# Substitutions in a minibinder against the kinase BtrW

The target is BtrW, a serine/threonine-protein kinase from Burkholderiaceae. The site is a helical surface where acidic and polar side chains lie beside a hydrophobic patch and a long loop.

Target sequence: MNVTDTLDTQLDAQAPDIGELVNRLQALFDACGVPPALFQSFAMAFDEVISNIAAYGSAHDPIRIHVTVGADEVRAEVIDDGVAFDPLQLPDPDVTSALDDRAIGGLGVYLVRKMMDEVAYERREQLNCLSFRKRVAAQPDA

Starting design, a helical minibinder of 84 residues: SREERLRRKKAMFHESLAHVAKGEMIPDYFYEIFGDFDTPEARRFFAALDELWAHRQTGEAPEKLREARAAIDALLDQLAPLIN

Nothing here is measured experimentally: both the structures and the binding effects are computed. Each step alters the binder and is compared with the baseline, the best design so far.

## Step 1: Gln78Leu

Gln78, in the binder's fourth helix, rests against target Leu99. Replacing it with leucine is predicted to be advantageous, and the variant becomes the baseline. Leu78 makes no lasting contact with BtrW, but binder Leu82 now reaches target Ala103. The benefit may be indirect, with helix-favoring leucine settling this end of the binder.

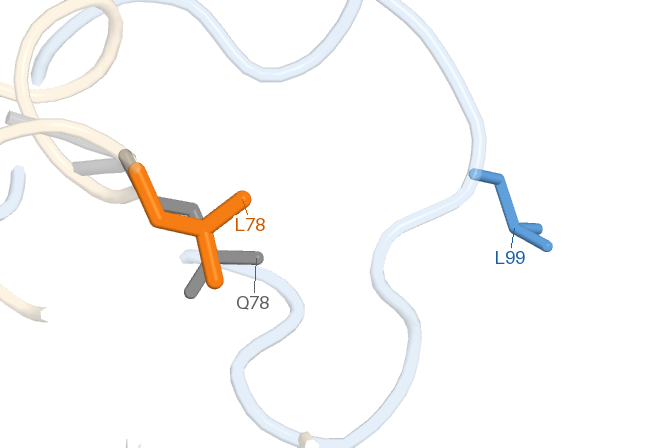
Gln78Leu, with the old side chain in gray, the new one in orange and target Leu99 in blue. Here and below, any dashes link polar atoms that lie close in one sampled model; the text goes by what most predictions agree on, which may be fewer bonds.

## Step 2: Thr39Phe and Asn84Tyr

The binder's loop residue Thr39 has no stable partner on the target, while its terminal Asn84 lies against target Tyr56. Computed binding goes down with the pair, so the baseline stands. Neither ring engages BtrW, and binder Leu82 loses its packing against target Ala103 and Leu107. Added bulk may displace the binder's tail, though either substitution could be responsible.

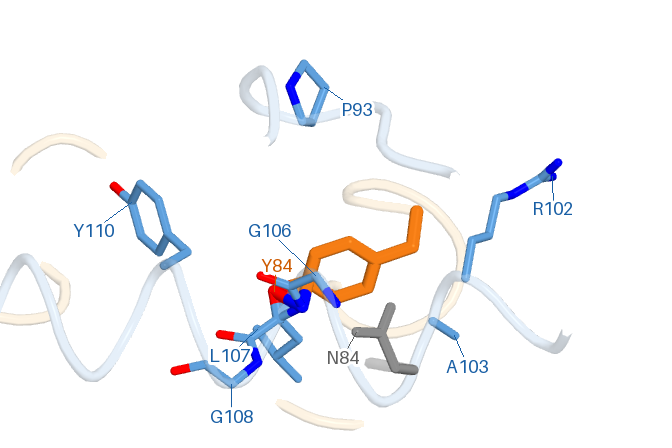
Asn84Tyr, with the old binder overlaid on the new pose, and target residues including Pro93, Ala103 and Leu107.

## Step 3: Leu82Tyr

Leu82, in helix 4, nestles among target Pro93, Ala103 and Leu107 and shares a backbone hydrogen bond with Leu107. Tyrosine is predicted to be tolerated, without a gain, and the baseline keeps leucine. Tyr82 preserves that bond, contacts target Leu99 and Leu107, and hydrogen-bonds to the backbone of target Asp100. Binder Asp38 also gains a backbone bond to target Val95. The new contacts seem to balance those lost.

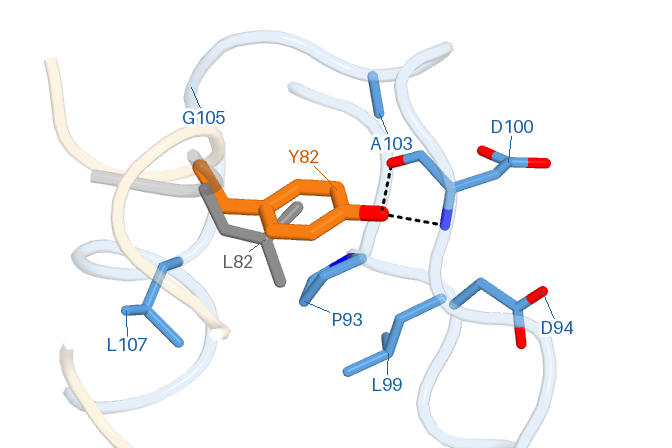
Leu82Tyr with target Pro93, Leu99, Asp100, Ala103 and Leu107.

## Step 4: Lys9Met and Glu24Thr

Lys9, in helix 1, leans on target Met44 and forms a salt bridge with target Glu48. The binder's loop residue Glu24 only grazes target Pro36 and Gln139. Together the substitutions are predicted to boost binding, and both are carried forward.

Met9 gives up the salt bridge but spans target Met44 and Leu111, while binder Arg8 adds packing against target Asp47. Thr24 remains peripheral. A flexible nonpolar side chain plausibly suits the space between two hydrophobic residues better than a charged one, although this step alone cannot apportion the credit.

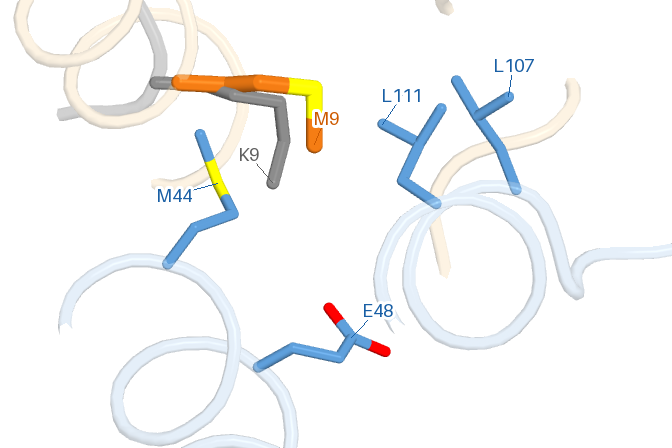
Lys9Met with target Met44, Glu48, Leu107 and Leu111.

## Step 5: Arg5Pro and Phe13Val

Both positions are in helix 1. Arg5 forms a salt bridge with target Glu48 and hydrogen-bonds to target Asn52 and the Ser51 backbone, while Phe13 covers target Met44. The variant scores below the baseline and is dropped. Pro5 keeps none of arginine's contacts, Val13 hardly reaches Met44, and binder Tyr29 loses target Ala37. Both shorter side chains could contribute, and proline may also disturb the helix.

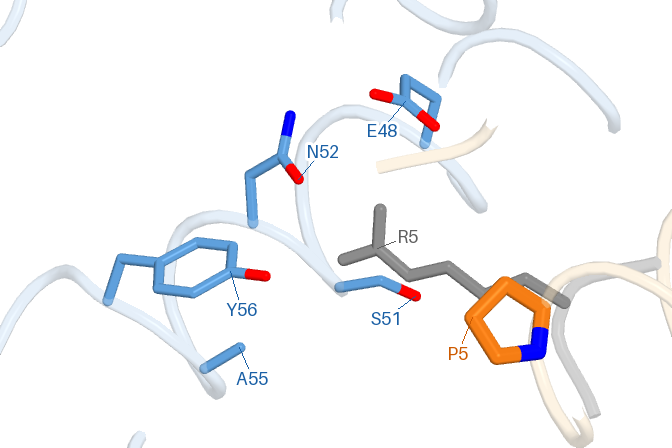
Arg5Pro with target Glu48, Ser51 and Asn52.

## Step 6: Arg5Pro and Ile83Arg

Arg5 engages target Glu48, Ser51 and Asn52, and Ile83, in the binder's tail, sits against target Leu107. This combination is predicted to be damaging and is not kept. Neither new residue holds a target contact, and binder Leu82 loses target Pro93 and its backbone bond to target Leu107. The cost may come from removing polar contacts at one end, placing a charge by the hydrophobic patch at the other, or both.

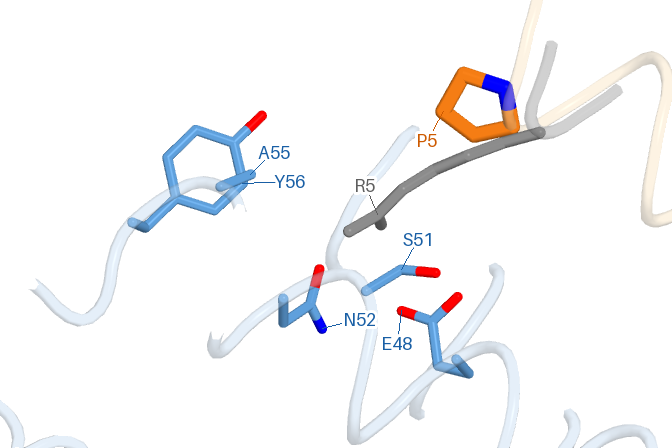
Arg5Pro with target Glu48, Ser51, Asn52, Ala55 and Tyr56.

## Step 7: Met25Ile and Ile26Thr

In the loop after helix 1, Met25 lies across target Pro36, Ala37 and Gln40, while Ile26 has no regular target partner. Computed binding goes up, and both substitutions join the baseline. Ile25 retains Pro36 and Ala37, and Thr26 just brushes target Pro140. These contacts do not explain the gain. A less flexible side chain at 25 or less exposed hydrophobic surface at 26 might help.

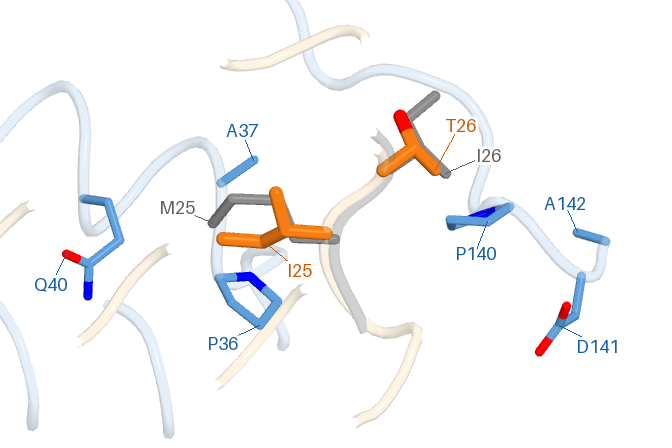
Met25Ile and Ile26Thr with target Pro36, Ala37, Gln40 and Pro140.

## Step 8: Ser16Leu and Glu32Trp

Ser16, in helix 1, hydrogen-bonds to target Gln40, and Glu32, in helix 2, skims target Lys114 and Lys134. The pair is expected to reduce affinity sharply, leaving the baseline unchanged.

Leu16 trades the hydrogen bond for packing against target Ala37 and Gln40, and Trp32 packs and hydrogen-bonds with Lys114. Other contacts appear too, but binder Arg8 loses its bond to target Ser51, and binder Met12 and Ile25 lose target Asp47 and Pro36, respectively. The larger side chains may shift helix 1, at a cost the new contacts cannot repay.

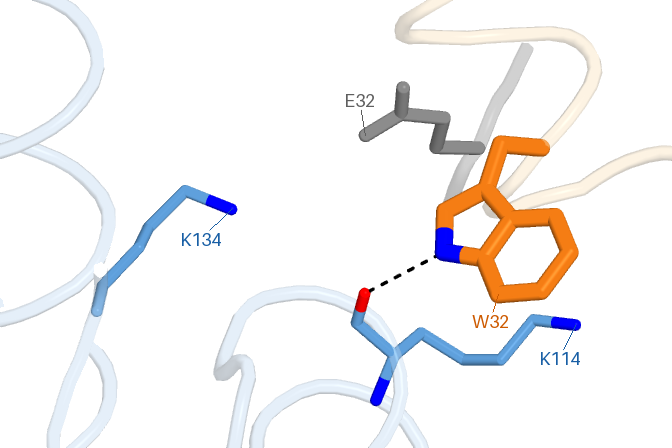
Glu32Trp with target Lys114 and Lys134.

## Step 9: Leu52Tyr and Asn84Leu

Binder Leu52, in helix 3, makes no sustained contact with BtrW, whereas Asn84 touches target Tyr56. The substitutions are predicted to diminish binding and are set aside. Tyr52 stays off the interface, Leu84 hydrogen-bonds to Tyr56 through its backbone, and binder Glu32 gains a salt bridge with target Lys134. Nothing in these contacts clearly accounts for the loss.

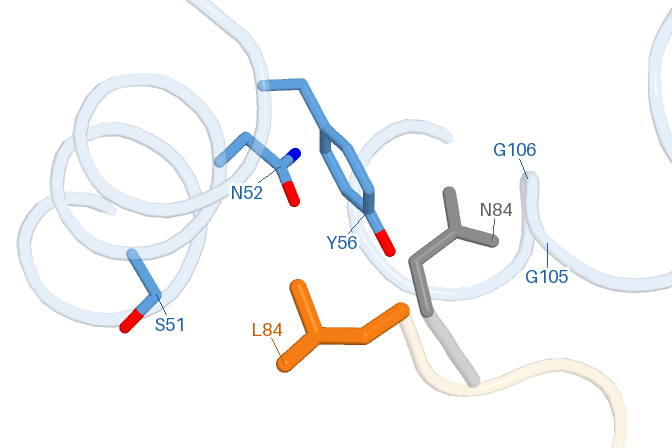
Asn84Leu with target Ser51, Asn52 and Tyr56.

## Step 10: Asn84Ser

Asn84 ends the binder, resting on target Tyr56. Serine scores level with the baseline, so asparagine stays. Ser84 hydrogen-bonds to target Asn52 instead, suggesting that small polar residues can find comparable partners here.

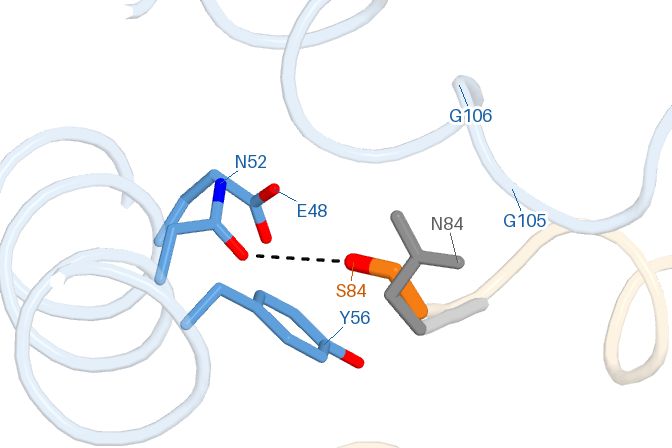
Asn84Ser with target Glu48, Asn52 and Tyr56.

## Step 11: Arg5Tyr and Tyr29Gln

Arg5 ties helix 1 to target Glu48, Ser51 and Asn52, while Tyr29, in helix 2, lies over target Ala37 and Gln40. Computed binding goes down steeply, and the baseline holds.

Tyr5 packs and hydrogen-bonds with Glu48 but cannot form a salt bridge, and it loses Ser51 and Asn52. Gln29 hydrogen-bonds to target Ser41 and the Ala37 backbone but leaves Gln40. Neutral hydrogen bonds apparently fail to replace arginine's charge and reach, the ring at position 29, or both.

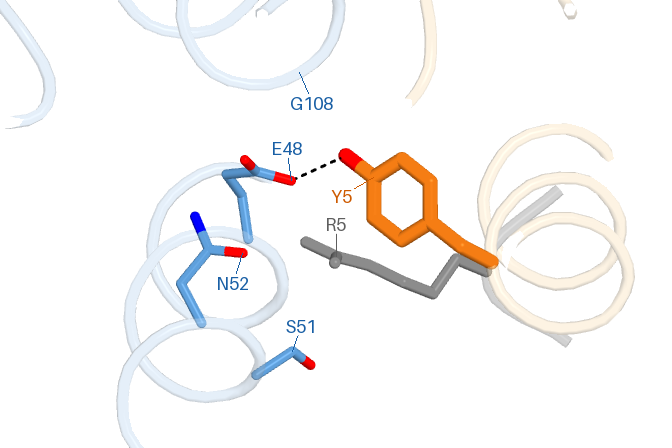
Arg5Tyr with target Glu48, Ser51 and Asn52.

## Step 12: Thr24Glu

Thr24 lightly touches target Pro36, and this substitution restores the starting loop residue. Predicted binding is essentially unchanged, and threonine remains in the baseline. Glu24 makes the same marginal contact. Since the reversal has no clear cost, Lys9Met probably supplies the gain in step 4.

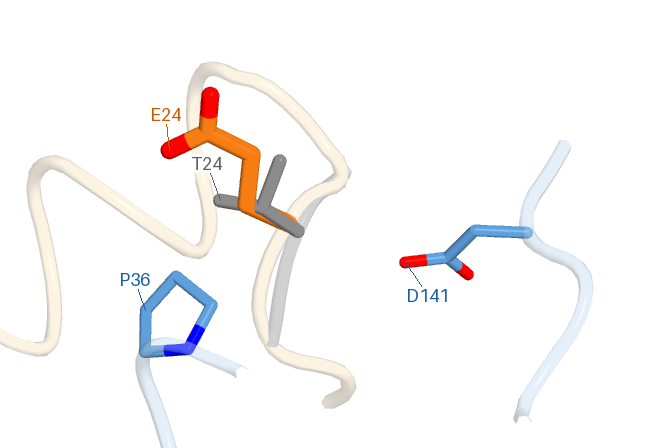
Thr24Glu with target Pro36 and Asp141.

## Step 13: Met12Leu and Leu82Gln

Met12, in helix 1, fits against target Ala43, Met44 and Asp47. Binder Leu82 contacts target Pro93, Leu99, Ala103 and Leu107, with backbone bonds to Gly106 and Leu107. The pair is predicted to be tolerated but brings no gain and is not adopted.

Leu12 keeps Ala43 and Met44, and binder Phe13 gains target Met115. Gln82 keeps Pro93, Ala103 and the Leu107 bond, adding a hydrogen bond to the backbone of target Asp94. As with tyrosine, the preserved backbone bond may explain why position 82 accepts different side chains.

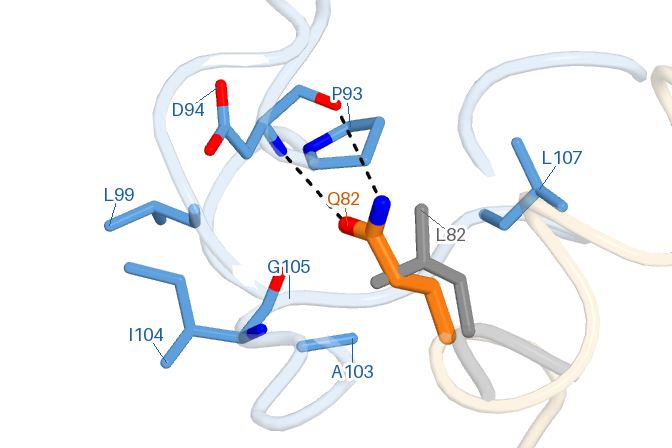
Leu82Gln with target Pro93, Asp94, Ala103 and Leu107.

## Step 14: Thr24Ser

Binder Thr24 sits at the edge of the interface, just within reach of target Pro36. Serine leaves computed binding about the same and is not carried forward. Its contact is equally faint, so threonine's methyl group appears to matter little.

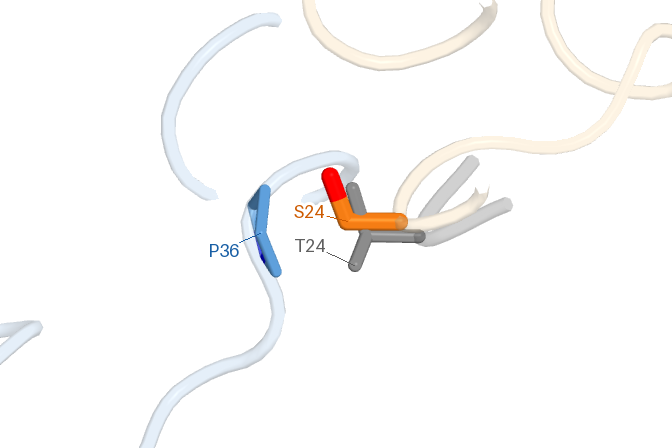
Thr24Ser beside target Pro36.

## Step 15: Thr24Glu and Phe34Leu

Thr24 grazes target Pro36, and Phe34, in helix 2, presses on target Leu111. The variant scores on a par with the baseline, which is retained. Glu24 and Leu34 touch these partners only lightly, while binder His19 gains target Gln40 and binder Ile33 gains target Lys114. Those additions may offset the lost ring, or the ring may contribute little.

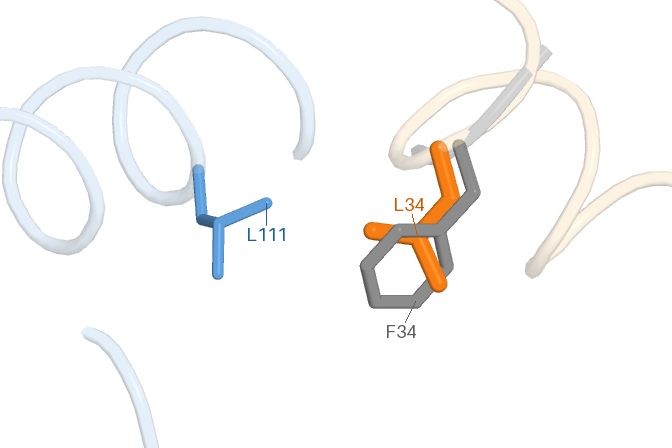
Phe34Leu beside target Leu111.

## Step 16: Met12Arg and Ile25Pro

Met12, in helix 1, contacts target Ala43, Met44 and Asp47, and the binder's loop residue Ile25 covers target Pro36 and Ala37. The pair is predicted to be severely damaging and is discarded. Arg12 lies against target Gln40, Ala43 and Met44 without pairing with Asp47, and Pro25 keeps only Ala37. An unpaired charge on a largely nonpolar surface is a plausible cause, but proline may also reshape the loop.

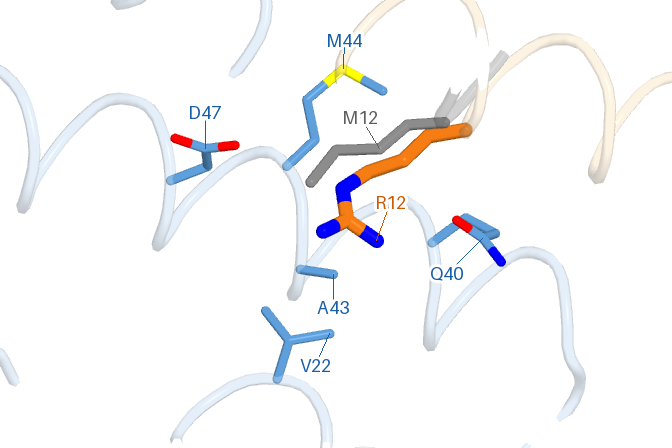
Met12Arg with target Gln40, Ala43, Met44 and Asp47.

## The resulting design: Lys9Met, Glu24Thr, Met25Ile, Ile26Thr and Gln78Leu

The best design is the baseline set in step 7. Its computed binding is far above that of the start, and its interface is predicted with confidence.

Final sequence: SREERLRRMKAMFHESLAHVAKGTITPDYFYEIFGDFDTPEARRFFAALDELWAHRQTGEAPEKLREARAAIDALLDLLAPLIN

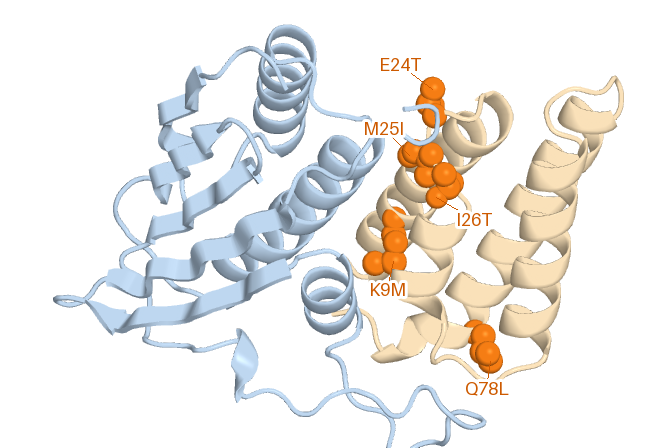
The final complex, with BtrW in pale blue, the binder in pale orange and the side chains that differ from the start as orange spheres.

## What BtrW wants from a binder

The predictions favor a first helix that matches both the polar and the nonpolar parts of the site. Binder Arg5 and Arg8 supply long, positive side chains for target Glu48 and Asp47, with hydrogen bonds to Asn52 and Ser51. Binder positions 9, 12 and 13 are best kept hydrophobic around target Met44, with methionine at 9 also reaching target Leu111. Small, polar Ser16 meets target Gln40, while binder Ile25 and Tyr29 cover the surface around target Ala37.

Across the interface, the favored design places hydrophobic binder residues Phe37, Leu79, Leu82 and Ile83 around target Leu107. At binder position 82 the backbone hydrogen bond seems to matter more than the side chain, position 84 accepts a small polar residue, and position 24 is indifferent among those tried.

The predictions disfavor variants that replace Arg5, put arginine at 12 or 83, or add bulk at 16 and 32 or at 84. These warnings all come from paired substitutions, so the blame on any single position remains an inference.